User: The target is a MarR family transcriptional regulator.
Target sequence: MNIEQPNYLDVEVLKQFRIVFRSVRKHFQSVEQELGMSGAQLWALSEIDAQPGLTLSVLAKAMSLHQSTTSNLVEKLVSSGLVERKRSSQDARSVRLYPTQYGVDKLSLAPHPVKGLLPDALGRLPAPALARLHESLSALLDTMSQLELDAGESNPLSDH
Starting minibinder: QNEELIREVIIKLRKIFVRFLMKRKEDDDDDDDDEYKEIVKELYFSTFPGGDEEEARKEFSDEEIEFIQSLFQ

Structure prediction before any mutation:
Amino acid sequence: MNIEQPNYLDVEVLKQFRIVFRSVRKHFQSVEQELGMSGAQLWALSEIDAQPGLTLSVLAKAMSLHQSTTSNLVEKLVSSGLVERKRSSQDARSVRLYPTQYGVDKLSLAPHPVKGLLPDALGRLPAPALARLHESLSALLDTMSQLELDAGESNPLSDH
Amino acid sequence: QNEELIREVIIKLRKIFVRFLMKRKEDDDDDDDDEYKEIVKELYFSTFPGGDEEEARKEFSDEEIEFIQSLFQ
């Protein structure tokens, strides 16, 4: 008997991961096509609409992104007519971000909840099933770390 | 009810895919890589915005955070 042949359960779990994540991706692709904007643009626009007049640095902190990444995202929103920049009359160095009416109208078309398919599906799981999934994912992360060590490959994630 | 647990599950899924993508060689031009990069971006987006992202950053190394940031370029 082979000591360790891959059993069909591990192949089935991999297929299940791919099915779940492809469904999540298809959902966001559908949203992107319908709205004509990426998920990142939608997130940034929603933050700006929730707090009109925020600065780039405040937006970057709210999204936990570097300012350069956020600046590129804002440039796309401005070039798409979804956001506008205004200088403060009190402080000309302060550039503030506002949604346009077109941006507000686009947000009103966004599916609700804005969270996405996966958080909604997880919220519908029975609590014991969600807890078991949480434990299983922890075990998987530990196993992935051990496999990298056994393979002898050094990954930049490892401390040098 | 289990919002914190849901958040932790999503962060673990994000961590799995970030580690997977960072391990792959850059010269490995695979169409699945683009799909996985989009999944990571959507998992990042799917965690609740605001203060919860500050707590989530504690789960990632500086190198992992830099990789995640590069996906939004």

Expert: All structures and binding effects here are computed estimates, untested by experiment.

User: What happens when the binder changes N to R at position 2, Y to W at position 44 and Q to D at position 69?

Expert: N2 touches target L130, Y44 meets target W43 and M63–L65, and Q69 meets target S64–H66. The result is superior by the score and becomes the working design. R2 adds hydrogen bonds to the target's G123 and L125 backbone, W44 stays against target W43, and D69 gains a hydrogen bond to target T69. The added bonds probably help.

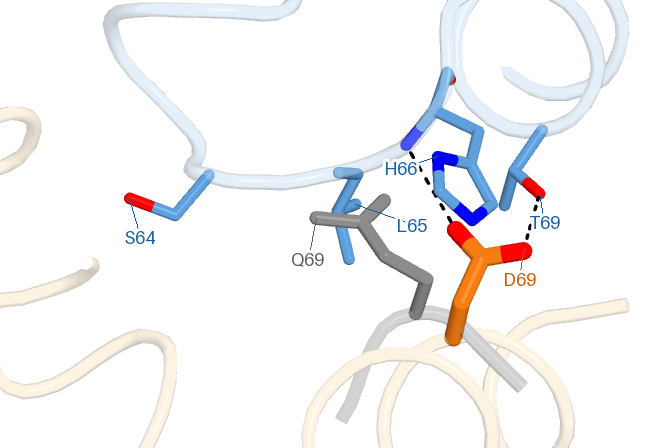
Q to D at position 69 near target S64–H66 and T69, with the old side chain gray, the new orange and the target blue. Dashes in these pictures mark polar contacts in a single prediction; the text goes by what most predictions agree on, which may be fewer bonds.

User: What about E to N at position 8, I to L at position 16 and F to A at position 45?

Expert: E8 hydrogen-bonds to target H134, I16 contacts target L140, L141 and M144, and F45 contacts target F28, G39, A40 and W43. This design is inferior by the score. L16 keeps those partners, but A45 retains only target W43, and N8 loses its bond, one plausible cost.

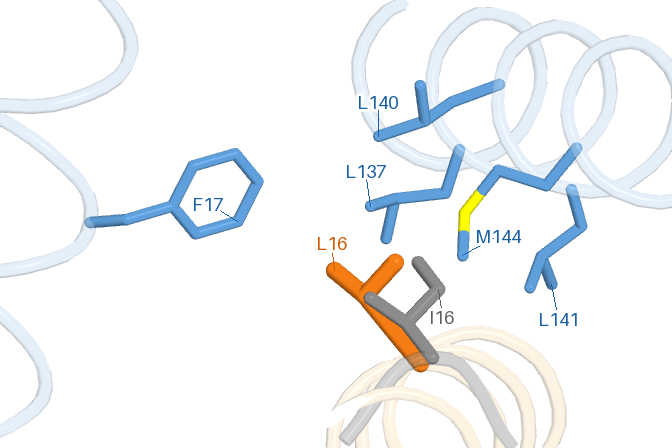
I to L at position 16 near target L140, L141 and M144.

User: And Y to I at position 36, I to F at position 39 and E to P at position 53?

Expert: Y36 has no stable partner, I39 touches target F21, and E53's backbone hydrogen-bonds to target S64. The score rates this superior, making it the working design. I36 reaches target F21, P53 meets target A62, and F39 spans target V20, F21, V24 and L118. The ring likely covers this hydrophobic patch more fully.

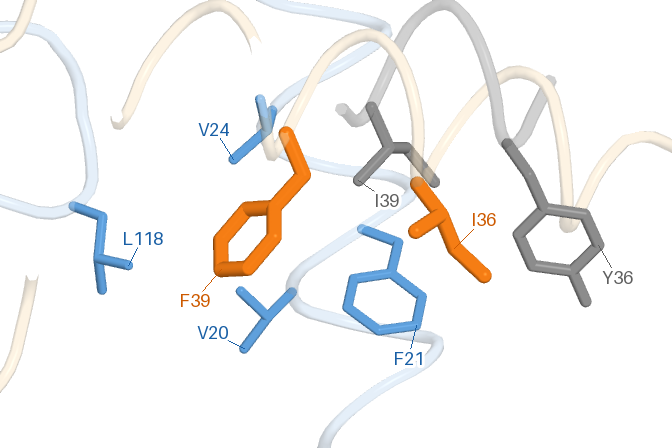
I to F at position 39 and Y to I at position 36 near target V20, F21, V24 and L118.

User: How about F to A at position 17, D to E at position 31 and E to D at position 35?

Expert: Binder F17 rests against target F17 and F21, D31 lacks lasting contacts, and E35 touches target F21. By the score, the design is inferior. A17 keeps only target F21, E31 finds no partner, and D35 merely grazes the target. Lost aromatic packing may be responsible.

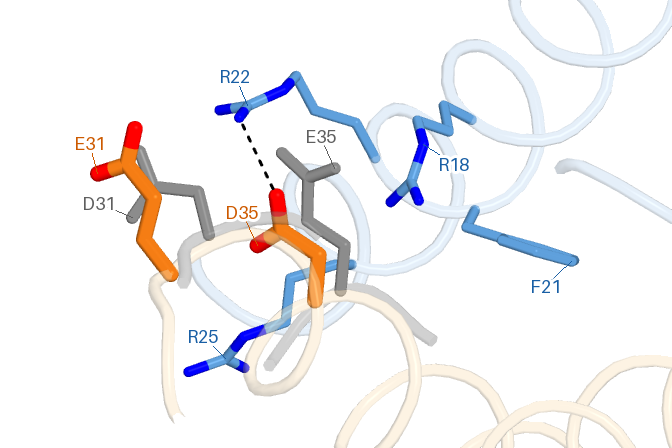
E to D at position 35 and D to E at position 31 near target R18, F21, R22 and R25.

User: What follows from E to Y at position 8, E to Q at position 35 and E to Y at position 66?

Expert: E8 and E66 hydrogen-bond to target H134 and H66 respectively, while E35 touches target F21. The score finds this inferior. All three replacements make only marginal contact, suggesting that the histidines prefer carboxylate partners to bulky rings.

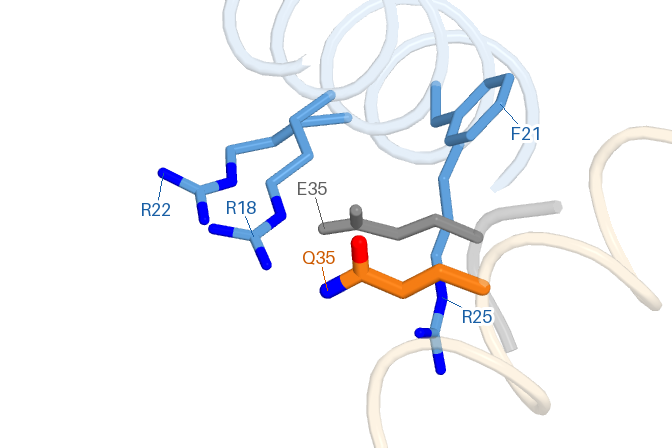
E to Q at position 35 near target F21, R22 and R25.

User: And R to M at position 2, D to A at position 32 and E to W at position 42?

Expert: R2 hydrogen-bonds to the target backbone at L122, G123 and L125, D32 pairs with target R18, and E42 touches target V24 and F28. The outcome is inferior by the score. W42 adds target G39 and M2 lies against target A127 and L130, but this apparently cannot replace R2's bonds and D32's salt bridge.

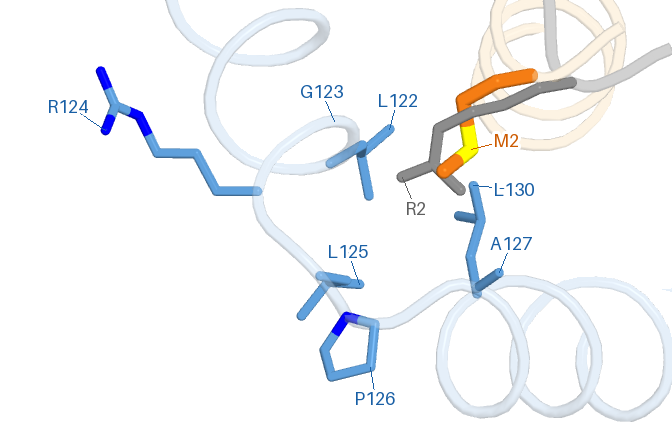
R to M at position 2 near target L122–L125, A127 and L130.

User: What about L to M at position 13, I to M at position 16 and F to I at position 17?

Expert: L13 touches target F17 and L137, I16 meets target L137, L140, L141 and M144, and binder F17 meets target F17 and F21. This is far inferior by the score. M13 adds target L118, M16 exchanges target L137 and L141 for target F17, and I17 loses target F17. All remain hydrophobic, so shape probably matters here.

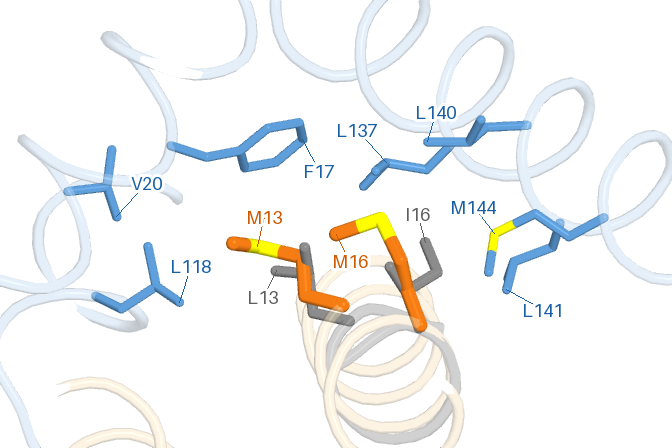
I to M at position 16 and L to M at position 13 near target F17, L118, L137 and L141.

User: How about I to T at position 6, D to S at position 31 and E to K at position 38?

Expert: I6 touches target L122, D31 has no stable partner, and E38 lies against target R25. The score ranks the design inferior. T6 keeps its partner and S31 gains none, while K38 puts positive charge beside target R25, a likely repulsion. Binder D32 also loses its salt bridge.

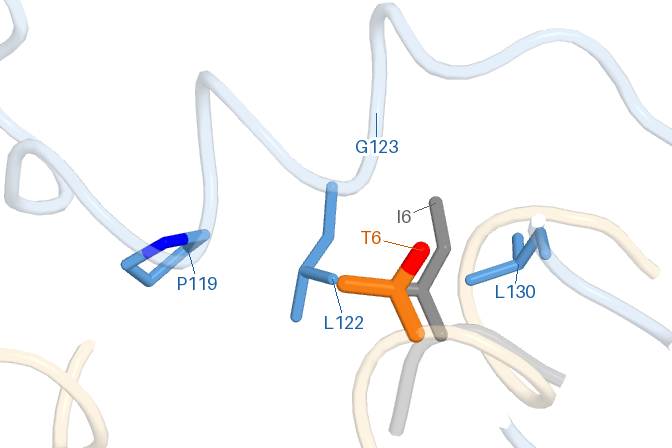
I to T at position 6 near target P119 and L122.

User: And R to M at position 19, E to Y at position 35 and D to N at position 69?

Expert: R19 hydrogen-bonds to target S145, E35 touches target F21, and D69 bonds to target H66 and T69. By the score, this is inferior. N69 preserves those bonds and Y35 adds some to the target backbone, while M19 only touches target M144. The contacts leave the result unexplained.

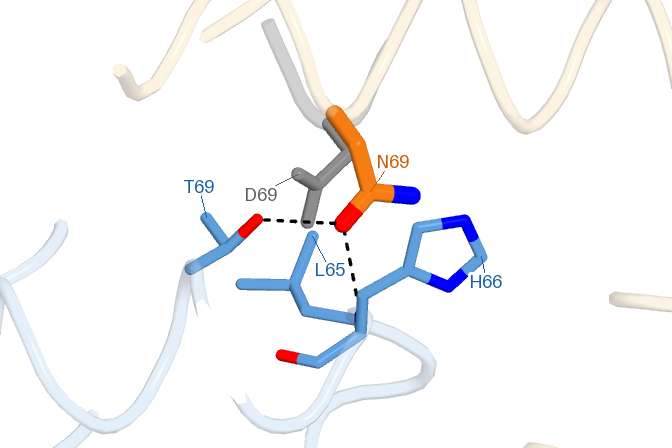
D to N at position 69 near target L65, H66 and T69.

User: What of E to L at position 8, E to M at position 42 and F to Y at position 48?

Expert: E8 bonds to target H134, E42 touches target V24 and F28, and F48 grazes target K115. The design scores as inferior. M42 keeps both partners, Y48 has none, and L8 cannot hydrogen-bond through its side chain. Losing the link to target H134 is again a suspect.

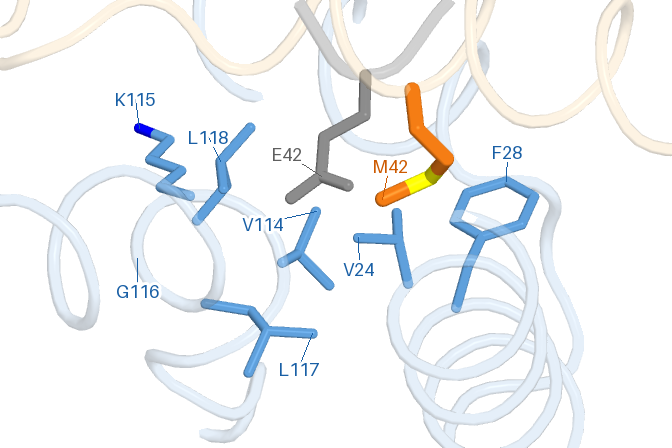
E to M at position 42 near target V24 and F28.

User: What about R to I at position 14, E to K at position 26 and E to D at position 35?

Expert: R14 and E26 have no lasting target contacts, and E35 touches target F21. This proves superior by the score and becomes the working design. I14 and K26 remain uninvolved, while D35 touches target F21 and R22 and forms a salt bridge with target R25. That may help, but D35 also appears in an earlier inferior design, so context seems to matter.

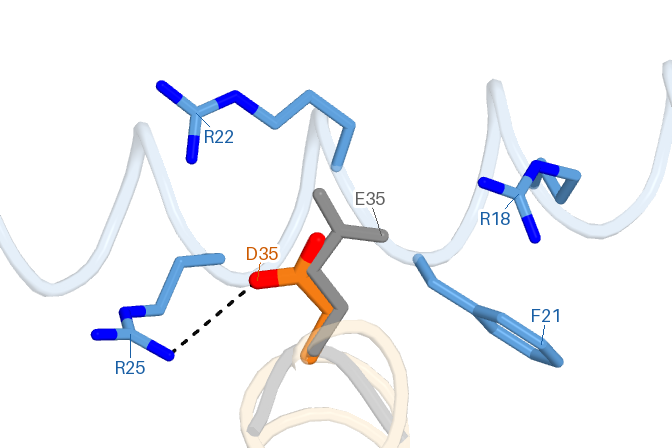
E to D at position 35 near target F21, R22 and R25.

User: And L to P at position 5, V to H at position 9 and F to S at position 17?

Expert: L5 and V9 together cover target L122, L130, A131, L133, H134 and L137, while binder F17 meets target F17 and F21. The score places this design far below the working design. P5 and S17 lose contact, and H9 keeps only target H134. Polar groups probably suit this oily surface poorly, and proline may distort the helix.

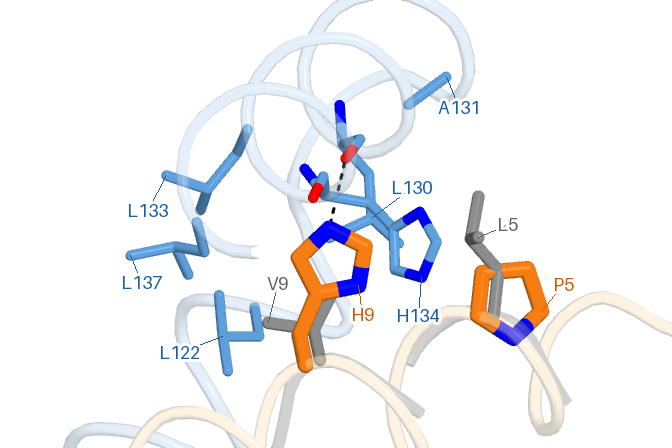
V to H at position 9 and L to P at position 5 near target L122, L130, H134 and L137.

User: How about R to L at position 2, D to W at position 35 and I to V at position 36?

Expert: R2 bonds to the target backbone, D35 pairs with target R25, and I36 touches target F21. The result is far inferior by the score. V36 keeps its partner, but L2 hardly reaches the target and W35 touches only target R22. Losing both polar anchors is the likely cost.

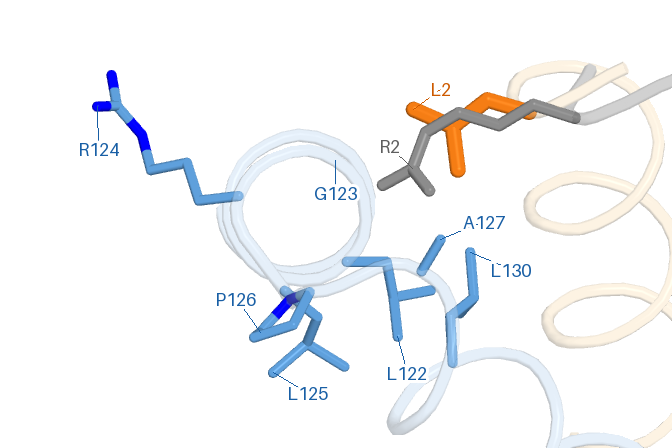
R to L at position 2 near target L122–L125 and L130.

User: What follows from E to R at position 42, L to F at position 43 and F to H at position 72?

Expert: E42 touches target V24 and F28 and bonds to the target's L117 and L118 backbone; L43 touches target L118, and F72 meets target A40 and L65. It is inferior by the score. R42 pairs with target E32, F43 meets target V24, F28 and P119, and H72 loses target A40. Binder F39 loses target V20 and V24, perhaps through crowding.

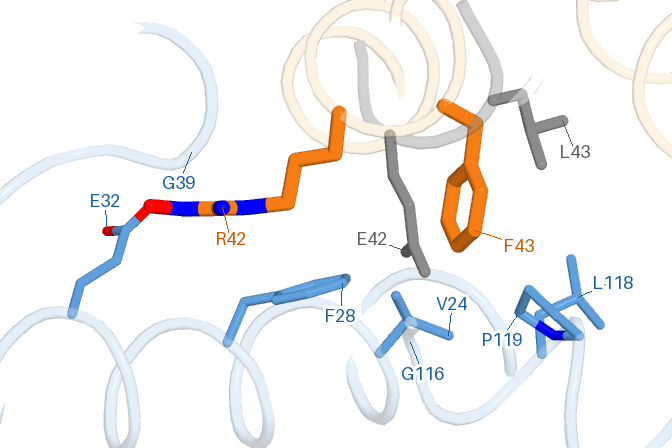
E to R at position 42 and L to F at position 43 near target V24, F28, E32 and P119.

User: And I to S at position 10, D to N at position 32 and L to R at position 43?

Expert: I10 touches target P119 and L122, D32 pairs with target R18, and L43 touches target L118. The score is about level, so the working design stays. S10 and R43 make little contact, and N32 loses the salt bridge. New contacts with target F28 and W43 elsewhere may compensate.

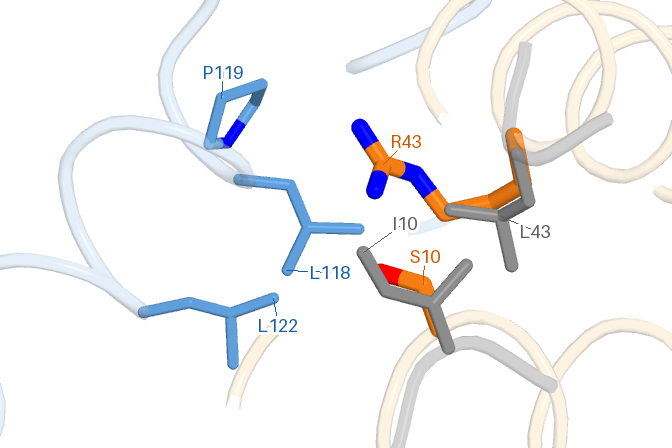
L to R at position 43 and I to S at position 10 near target L118, P119 and L122.

User: What about I to D at position 16, D to E at position 32 and D to L at position 35?

Expert: I16 sits among target L137, L140, L141 and M144, while D32 and D35 pair with target R18 and R25. By the score, this is far inferior. No reliable binding arrangement is predicted, so new contacts are unknown. A charge in I16's hydrophobic site is a plausible cause.

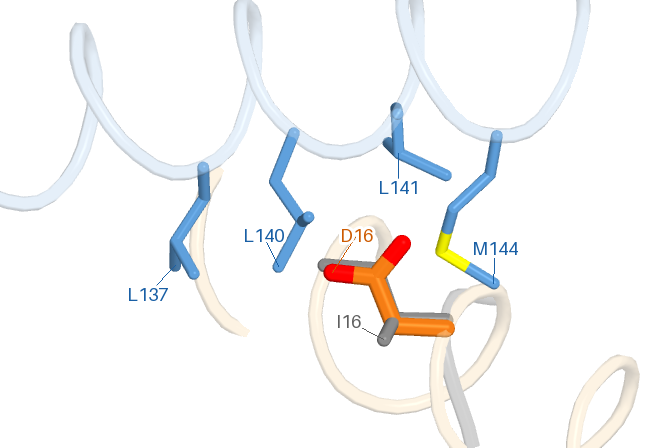
I to D at position 16, overlaid on the earlier design's pose, near target L137, L140, L141 and M144.

User: How about D to E at position 34, F to M at position 48 and P to M at position 49?

Expert: D34 pairs with target R25, F48 touches target S64, and P49 skims target E47, A62 and M63. Superior by the score, this becomes the working design. E34 loses the salt bridge, but both methionines reach target W43. Their flexible chains may fit well around its ring.

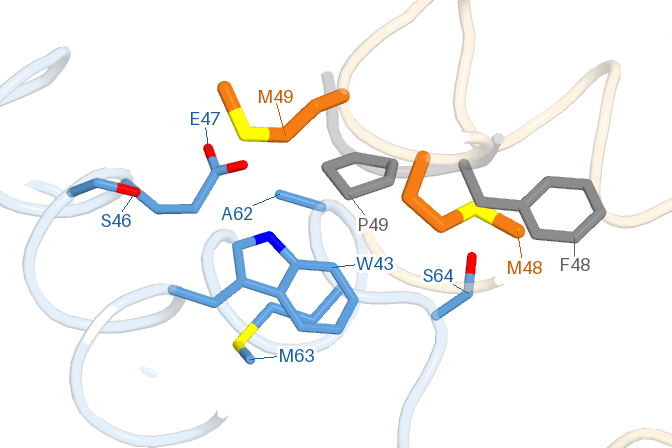
F to M at position 48 and P to M at position 49 near target W43 and S64.

User: And R to Q at position 19, F to Y at position 45 and E to R at position 66?

Expert: R19 touches target L141 and bonds to target S145, F45 meets target W43 and V114, and E66 bonds to target H66. The score is essentially unchanged, and the working design stands. Q19 and R66 lose their bonds, possibly offset by Y45 bonding to the target's V114 backbone and binder K23 pairing with target E148.

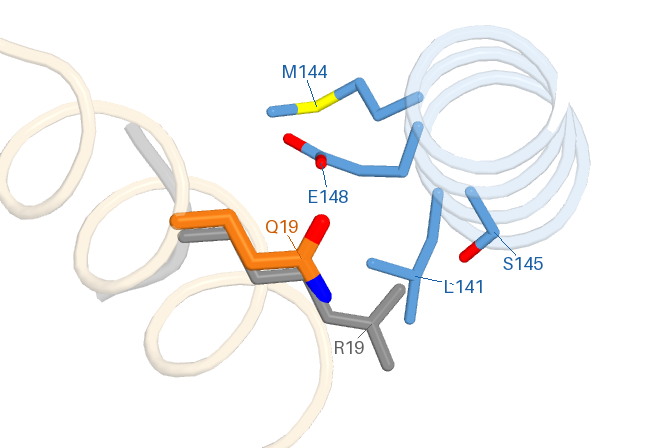
R to Q at position 19 near target L141, S145 and E148.

User: What about K to L at position 12, E to A at position 42 and F to G at position 45?

Expert: K12 touches target H134, L137 and L141 and bonds to target S138; E42 touches target V24 and bonds to the target's L117 backbone; F45 meets target W43 and V114. The score rates this superior, so it becomes the working design. L12 lies against target H134, L137 and S138, A42 touches target F28, and G45 makes little contact. Binder M49 now reaches target P113 and V114, perhaps using freed space, and binder R19 pairs with target E148.

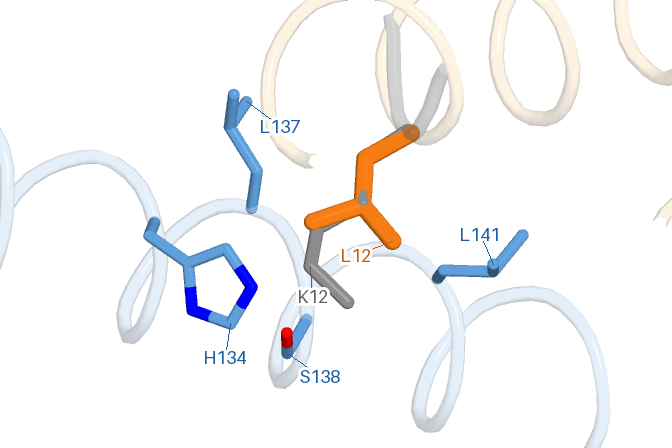
K to L at position 12 near target H134, L137, S138 and L141.

User: Which design is best overall, and what does this target want?

Expert: That working design is best, far superior to the start by the score, with a confidently predicted interface.
Final sequence: QREELIREVIILLIKIFVRFLMKRKKDDDDDDDEDIKEFVKALWGSTMMGGDPEEARKEFSDEEIEFIDSLFQ

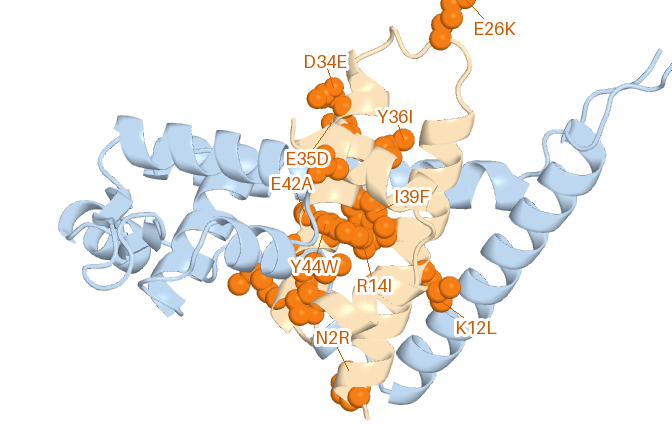
The final complex, with the target pale blue, the binder pale orange and side chains differing from the start as orange spheres.

Since the mutations come in groups, individual roles remain inferences. The predictions favor a hydrophobic face of binder L5, V9, L12, L13 and I16 along the target's L130–M144 stretch, with binder F17 and F39 around target F21. Near target W43, they favor binder W44, M48 and M49, accompanied by small residues at binder positions 42 and 45.

Around these, they favor binder R2 for the target backbone, E8 for target H134, an acidic position 35 for target R22 and R25, and D69 for target H66 and T69. They disfavor proline or polar residues at the hydrophobic face's key positions, reshaping binder I16 or F17, bulky replacements at binder position 42, and positive charge beside target R25.